Student: The target is the HTH-type transcriptional regulator YodB from Comamonadaceae: MDRTAENPAAPAGIDTPVPKHASECPVEEWLAFLGHRWNALILWHLQTGPKRHGELVGCLAGITPKVLTERLDGLEQRGLVSRELLASFPRGVLYTLSARGRSLVLVLDQLEVWAKTGVAHERTN

The starting nanobody is: QLQLVESGGGLVQAGGSMRLSCAASRNIRNYSLGWHRQAPGKQRELVAKIYLRTIVYADSVKGRFTISRDNTKNTVYLQMNSLKVEDTAVYYCAALDVEEGEWYWGQGTQVTVSS

In silico complex, binder last:
Amino acid sequence: MDRTAENPAAPAGIDTPVPKHASECPVEEWLAFLGHRWNALILWHLQTGPKRHGELVGCLAGITPKVLTERLDGLEQRGLVSRELLASFPRGVLYTLSARGRSLVLVLDQLEVWAKTGVAHERTN
Amino acid sequence: QLQLVESGGGLVQAGGSMRLSCAASRNIRNYSLGWHRQAPGKQRELVAKIYLRTIVYADSVKGRFTISRDNTKNTVYLQMNSLKVEDTAVYYCAALDVEEGEWYWGQGTQVTVSS
Repeated sequence: MDRTAENPAAPAGIDTPVPKHASECPVEEWLAFLGHRWNALILWHLQTGPKRHGELVGCLAGITPKVLTERLDGLEQRGLVSRELLASFPRGVLYTLSARGRSLVLVLDQLEVWAKTGVAHERTN
Repeated sequence: QLQLVESGGGLVQAGGSMRLSCAASRNIRNYSLGWHRQAPGKQRELVAKIYLRTIVYADSVKGRFTISRDNTKNTVYLQMNSLKVEDTAVYYCAALDVEEGEWYWGQGTQVTVSS
């Protein structure tokens, strides 16, 4: 039954809900990133194997090549996607999931299942 | 907890066939089921998954491998045809509990394809 506040000399914010900033909550930052259109779908399409830029454009109805490039750059910067330069014809770049990207797809599967059951569960209450 | 035990792996010549089985310790009706594999020095990757009426295959195995399930035996299968040396890996059974959202993994079975 300890209602005593933590050390008052602790960093600012001890009396407020934590985390106070997006940079202090990695889940919030990841949700904001994945909430941008296309990011999750790109990852889902790459789970079946490496793909060229044009193949991904074809998989994602309505995406422009410029937007896809921006999304792929962001995914690569976050370590979710790798690119490989192809030396053989036709030359180009092949995009693949990294180990971290593959792990994230497993989390996305869990979220999908949770969302389906969670909505139904909540409606019955 | 759901336990998964793979079997059926072993040595096979390129061009051959092999069937992997994964026995579950309880009813698998409400699970998303799949097979993943990990070759030496590589990351674990999807091979096939099945949920309800949706089946997804890795590009590298499409047309050669078939995932199936027998709910009466609590077993999921991977039929592997036209095997290639590149298919050499440890194959893991995976199940995702649809209601609780938890992943379960088997210990893996070695598949070795010789040329």

Nothing here is measured; all structures and effects are predictions.

Numbering sequentially along each chain, would the binder bind better or worse after G101T?

Tutor: G101, in CDR3, hydrogen-bonds through its backbone to target Q110. Predicted binding is similar after the change, so the start remains the running best. Threonine keeps the bond and meets target W114, apparently too little to matter.

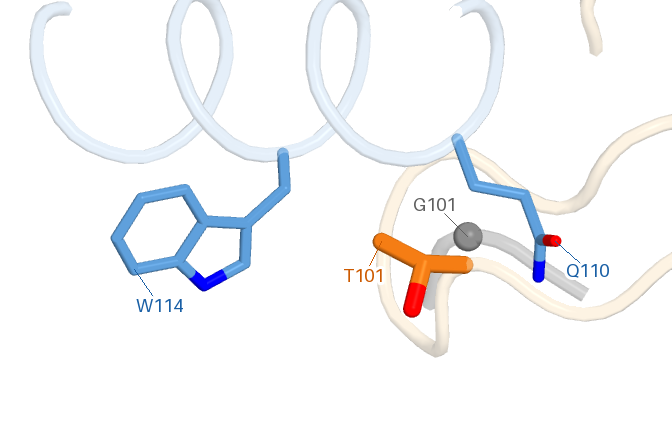
G101T beside target Q110 and W114, with the old side chain gray, the new one orange and target residues blue. In every panel, a dashed line is a polar contact in that particular model; the text goes by what most predictions agree on, which may be fewer bonds.

Student: Does the K49S mutant show enhanced affinity over the running best?

Tutor: K49, in CDR2, hydrogen-bonds to target Q47 and forms a salt bridge with target D109. Predicted affinity is greatly diminished, so lysine stays. No reliable binding arrangement emerges, probably because short, neutral serine cannot replace those interactions.

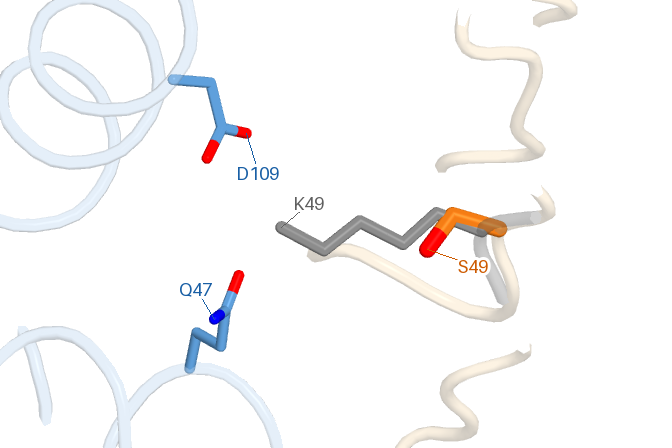
K49S overlaid on the earlier pose, with target Q47 and D109.

Student: What does D97A do to affinity?

Tutor: D97, in CDR3, only grazes target V113. The change reduces predicted affinity and is dropped. The mutant's placement is uncertain, and direct contacts don't explain the loss; aspartate may help shape the loop.

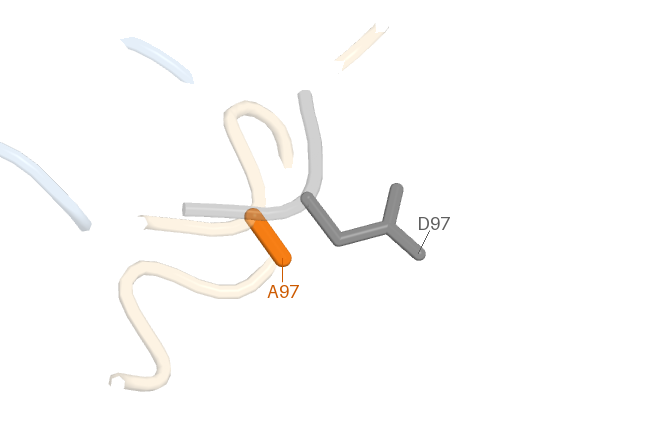
D97A overlaid on the earlier pose, with no target residue near enough to draw.

Student: Would L96I hurt how this binder sticks?

Tutor: L96, in CDR3, rests against D109, Q110 and V113 on a target helix. The change is predicted to hurt badly, so leucine stays. No convincing complex forms. Isoleucine is equally large but branches nearer the backbone, which may spoil the fit.

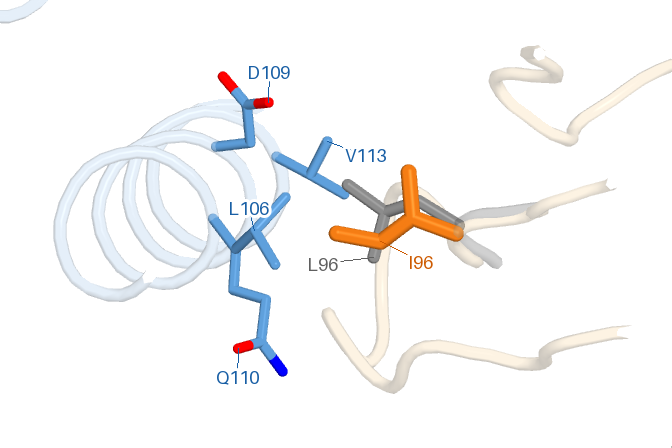
L96I overlaid on the earlier pose, with target L106, D109, Q110 and V113.

Student: Would binding be better or worse after G101F?

Tutor: Glycine offers just its backbone bond to target Q110. Predicted binding is far better, and this mutant becomes the running best. Phenylalanine keeps the bond and lies against target V113 and W114. Its ring probably buries hydrophobic surface that the smaller threonine cannot cover.

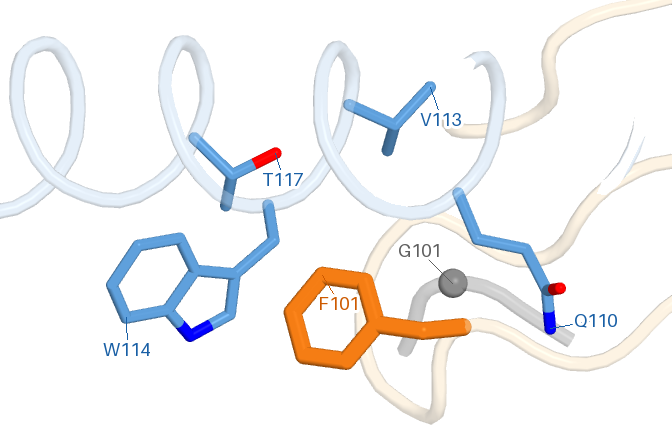
G101F with target Q110, V113, W114 and T117.

Student: Do S32K and Y57L together enhance affinity?

Tutor: S32, in CDR1, brushes target V113, and Y57, in CDR2, brushes target T48. Predicted affinity is enhanced, and both changes join the running best. K32 packs against target D109 and forms salt bridges with it and target E112. Binder Y51 also gains contact with E112, while L57 still hardly reaches T48. Charge pairing may help, but neither change can be credited alone.

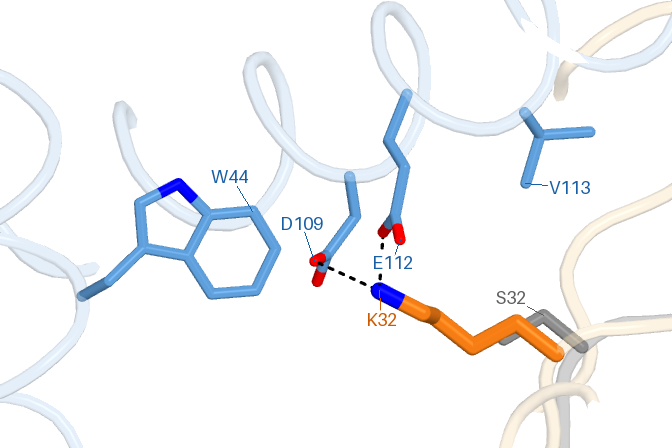
S32K with target W44, D109, E112 and V113.

Student: What does W103Q do to affinity?

Tutor: W103, in CDR3, covers target L106, D109 and Q110 and hydrogen-bonds to the L106 backbone. Predicted affinity falls sharply, so tryptophan stays. The mutant has no dependable docking position. Glutamine can donate a hydrogen bond, but presumably cannot replace the broad ring.

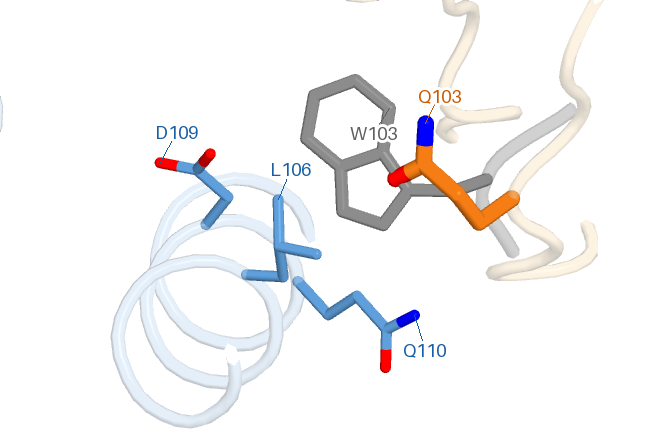
W103Q with target L106, D109 and Q110.

Student: Would V98I hurt binding?

Tutor: V98, in CDR3, leans on target V113. No real effect is predicted, and valine stays. Isoleucine touches the same residue, so its extra carbon seems to add little.

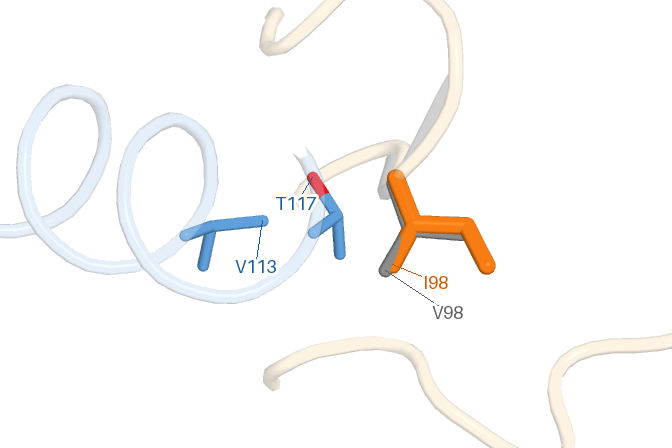
V98I with target V113 and T117.

Student: Would the binder do better or worse after K32L?

Tutor: K32 lies against target D109 and pairs with the charges of target D109 and E112. Binding is predicted to be better, making this the running best. Leucine contacts target D109 and V113, while binder V98 loses its V113 contact. Nonpolar packing may be worth more here than salt bridges, which must compete with water.

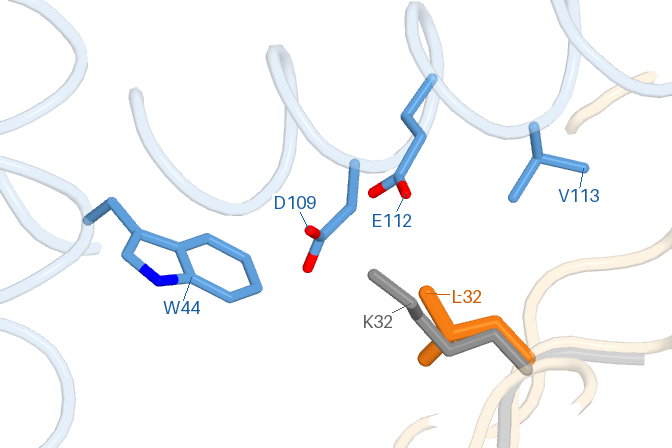
K32L with target W44, D109, E112 and V113.

Student: Does the mutant with L96Y and W103G show enhanced affinity?

Tutor: Both original residues contact target D109 and Q110, with L96 also reaching target V113 and W103 target L106. Predicted affinity is greatly diminished, and neither change is kept. There is no trustworthy bound structure. Crowding from tyrosine, loss of the tryptophan ring, or both could be responsible.

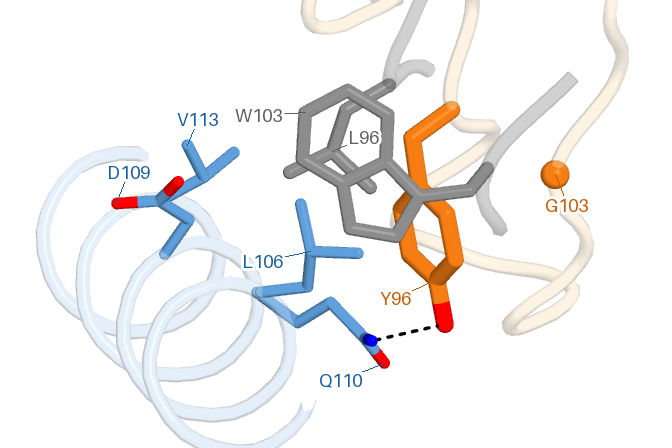
L96Y and W103G with target L106, D109, Q110 and V113.

Student: What do L33V and F101G do to affinity?

Tutor: L33, in CDR1, has no consistent target contact. F101 now touches target V113, W114 and T117, besides its backbone bond to Q110. Predicted affinity drops steeply, so both changes are discarded. The binder's position becomes uncertain. Losing the ring is a likely cause, given G101F, though L33V may contribute.

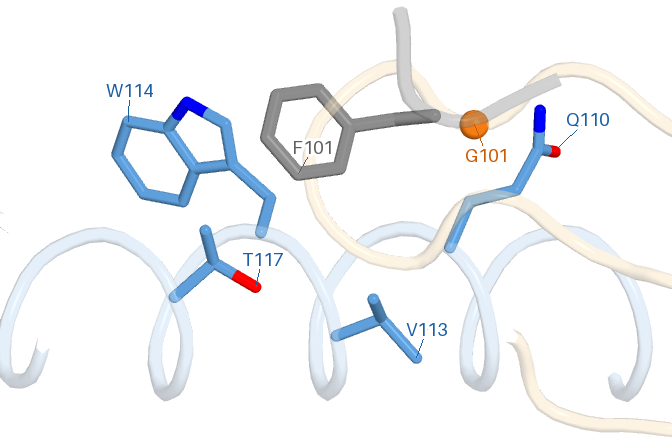
F101G overlaid on the earlier pose, with target Q110, V113, W114 and T117.

Student: Would L96Y alone hurt?

Tutor: Leucine sits against target D109, Q110 and V113. Yes, the change is predicted to hurt binding severely, and it is dropped. Even with binder W103 present, no clear binding mode appears, suggesting that tyrosine is too bulky here.

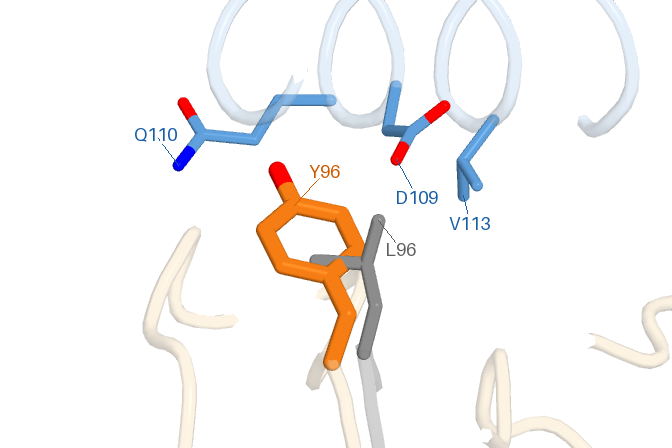
L96Y with target D109, Q110 and V113.

Student: Is binding better or worse after L96N?

Tutor: This replaces the same leucine against target D109, Q110 and V113. Predicted binding is far worse, so leucine stays. Asparagine touches and hydrogen-bonds to Q110, and binder V98 gains target T117. However, binder F101, W103 and W105 lose their packing with target V113, Q110 and L106, respectively. A new hydrogen bond apparently cannot repay that loosening.

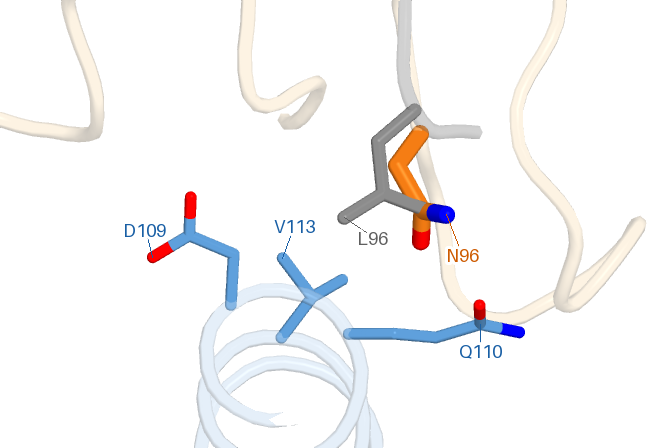
L96N with target D109, Q110 and V113.

Student: Does W103E enhance affinity?

Tutor: The tryptophan spans target L106, D109 and Q110 and bonds to the L106 backbone. Computed affinity is much diminished, and the running best stands. The mutant finds no settled placement. Glutamate lacks the ring and its hydrogen-bond donor, and may also repel D109.

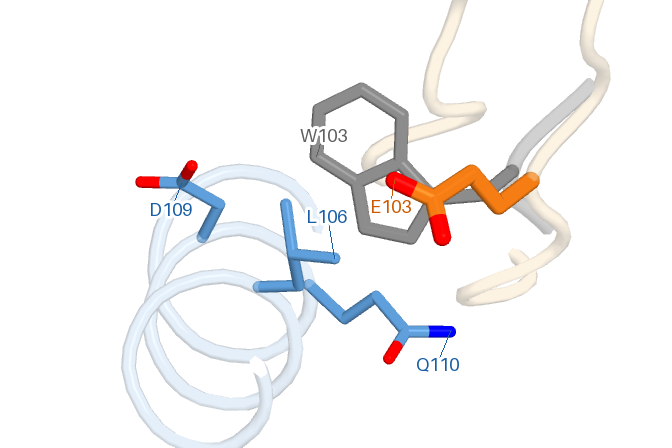
W103E overlaid on the earlier pose, with target L106, D109 and Q110.

Student: What happens to affinity with F101L and W103E?

Tutor: F101 engages target Q110, V113, W114 and T117, while W103 engages target L106, D109 and Q110. Predicted affinity is greatly reduced, so neither is replaced. The modelled complex is unreliable. Since W103E alone is so damaging, this says little about leucine at binder position 101.

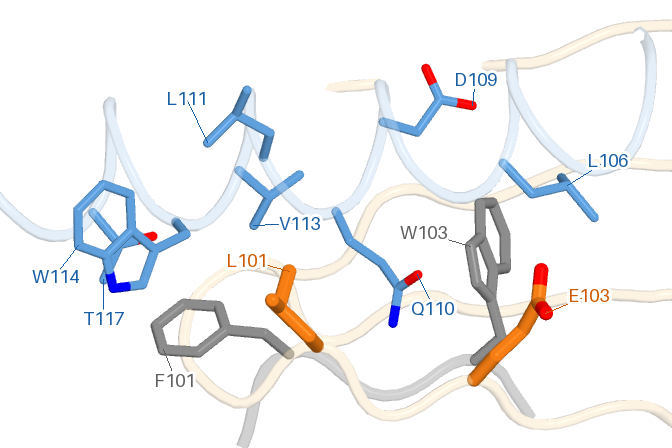
F101L and W103E overlaid on the earlier pose, with target L106, D109, Q110, L111, V113, W114 and T117.

Student: Would L96S hurt how the binder sticks?

Tutor: L96 again starts against target D109, Q110 and V113. The change is predicted to hurt greatly and is not kept. Serine only skims Q110. Binder V98 gains target T117, but binder Y51 loses target E112, and binder F101 loses target V113 and T117. Serine probably leaves a gap that unsettles neighboring contacts.

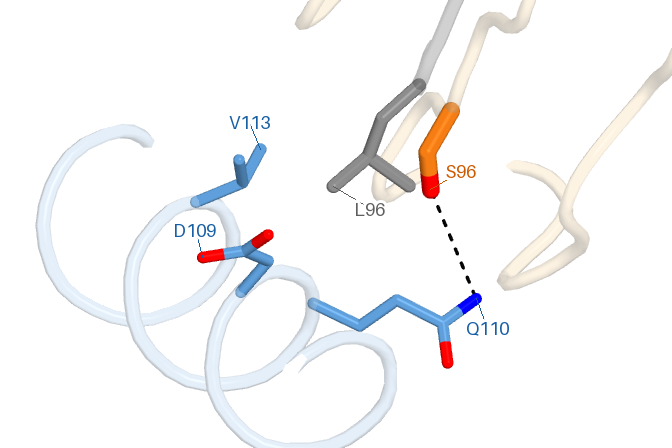
L96S with target D109, Q110 and V113.

Student: Would binding be better or worse after K49S and Y51F?

Tutor: K49 bonds to target Q47 and D109, and Y51, also in CDR2, rests on target E112, V113 and K116. Predicted binding is far worse, and both changes are dropped. No credible arrangement emerges. K49S could account for that, as it is damaging alone, so the effect of Y51F remains unclear.

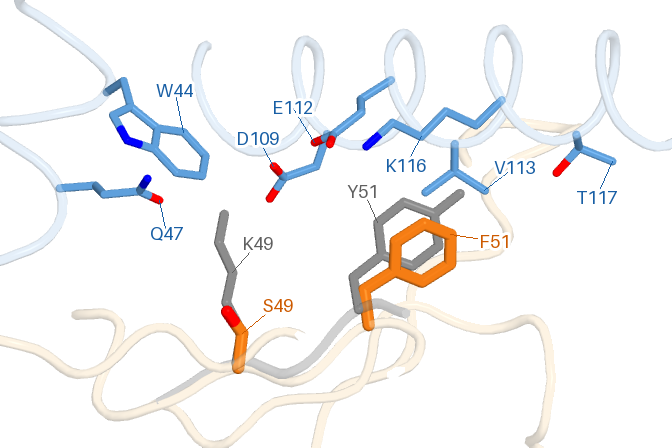
K49S and Y51F overlaid on the earlier pose, with target W44, Q47, D109, E112, V113, K116 and T117.

Student: Which design is best overall?

Tutor: The one carrying S32L, Y57L and G101F, predicted to bind far better than the start, with a confidently modelled interface: QLQLVESGGGLVQAGGSMRLSCAASRNIRNYLLGWHRQAPGKQRELVAKIYLRTIVLADSVKGRFTISRDNTKNTVYLQMNSLKVEDTAVYYCAALDVEEFEWYWGQGTQVTVSS

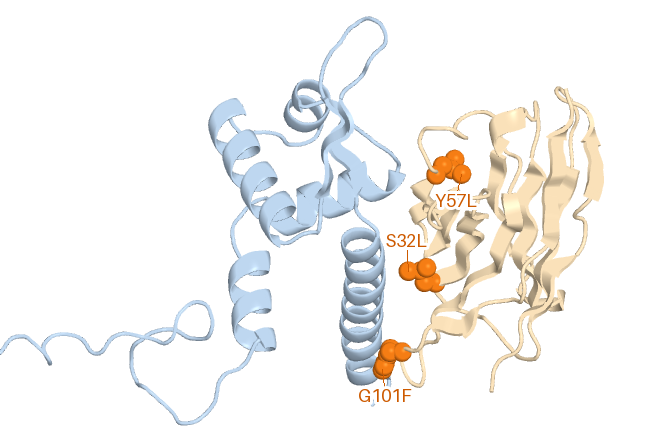
The final complex, with the target pale blue, the binder pale orange and side chains differing from the start as orange spheres.

Student: What does this target want from a binder?

Tutor: The predictions favor hydrophobic side chains along the target's helical stretch from L106 to T117. On the binder, that means leucine at 96, phenylalanine at 101 and tryptophan at 103, with leucine preferred over lysine at 32 despite the nearby acids. They also favor lysine at 49, paired with target D109, and keeping aspartate at 97. Position 98 accepts valine or isoleucine.

Binder Y51 adds packing on the same stretch, and framework D59 bonds to target T48 and K51, though no mutant isolates their worth.

The predictions argue against trading binder K49 for serine, shrinking F101 to glycine or threonine, or removing the ring of W103. At 96, they disfavor smaller, polar, bulkier and even differently branched side chains.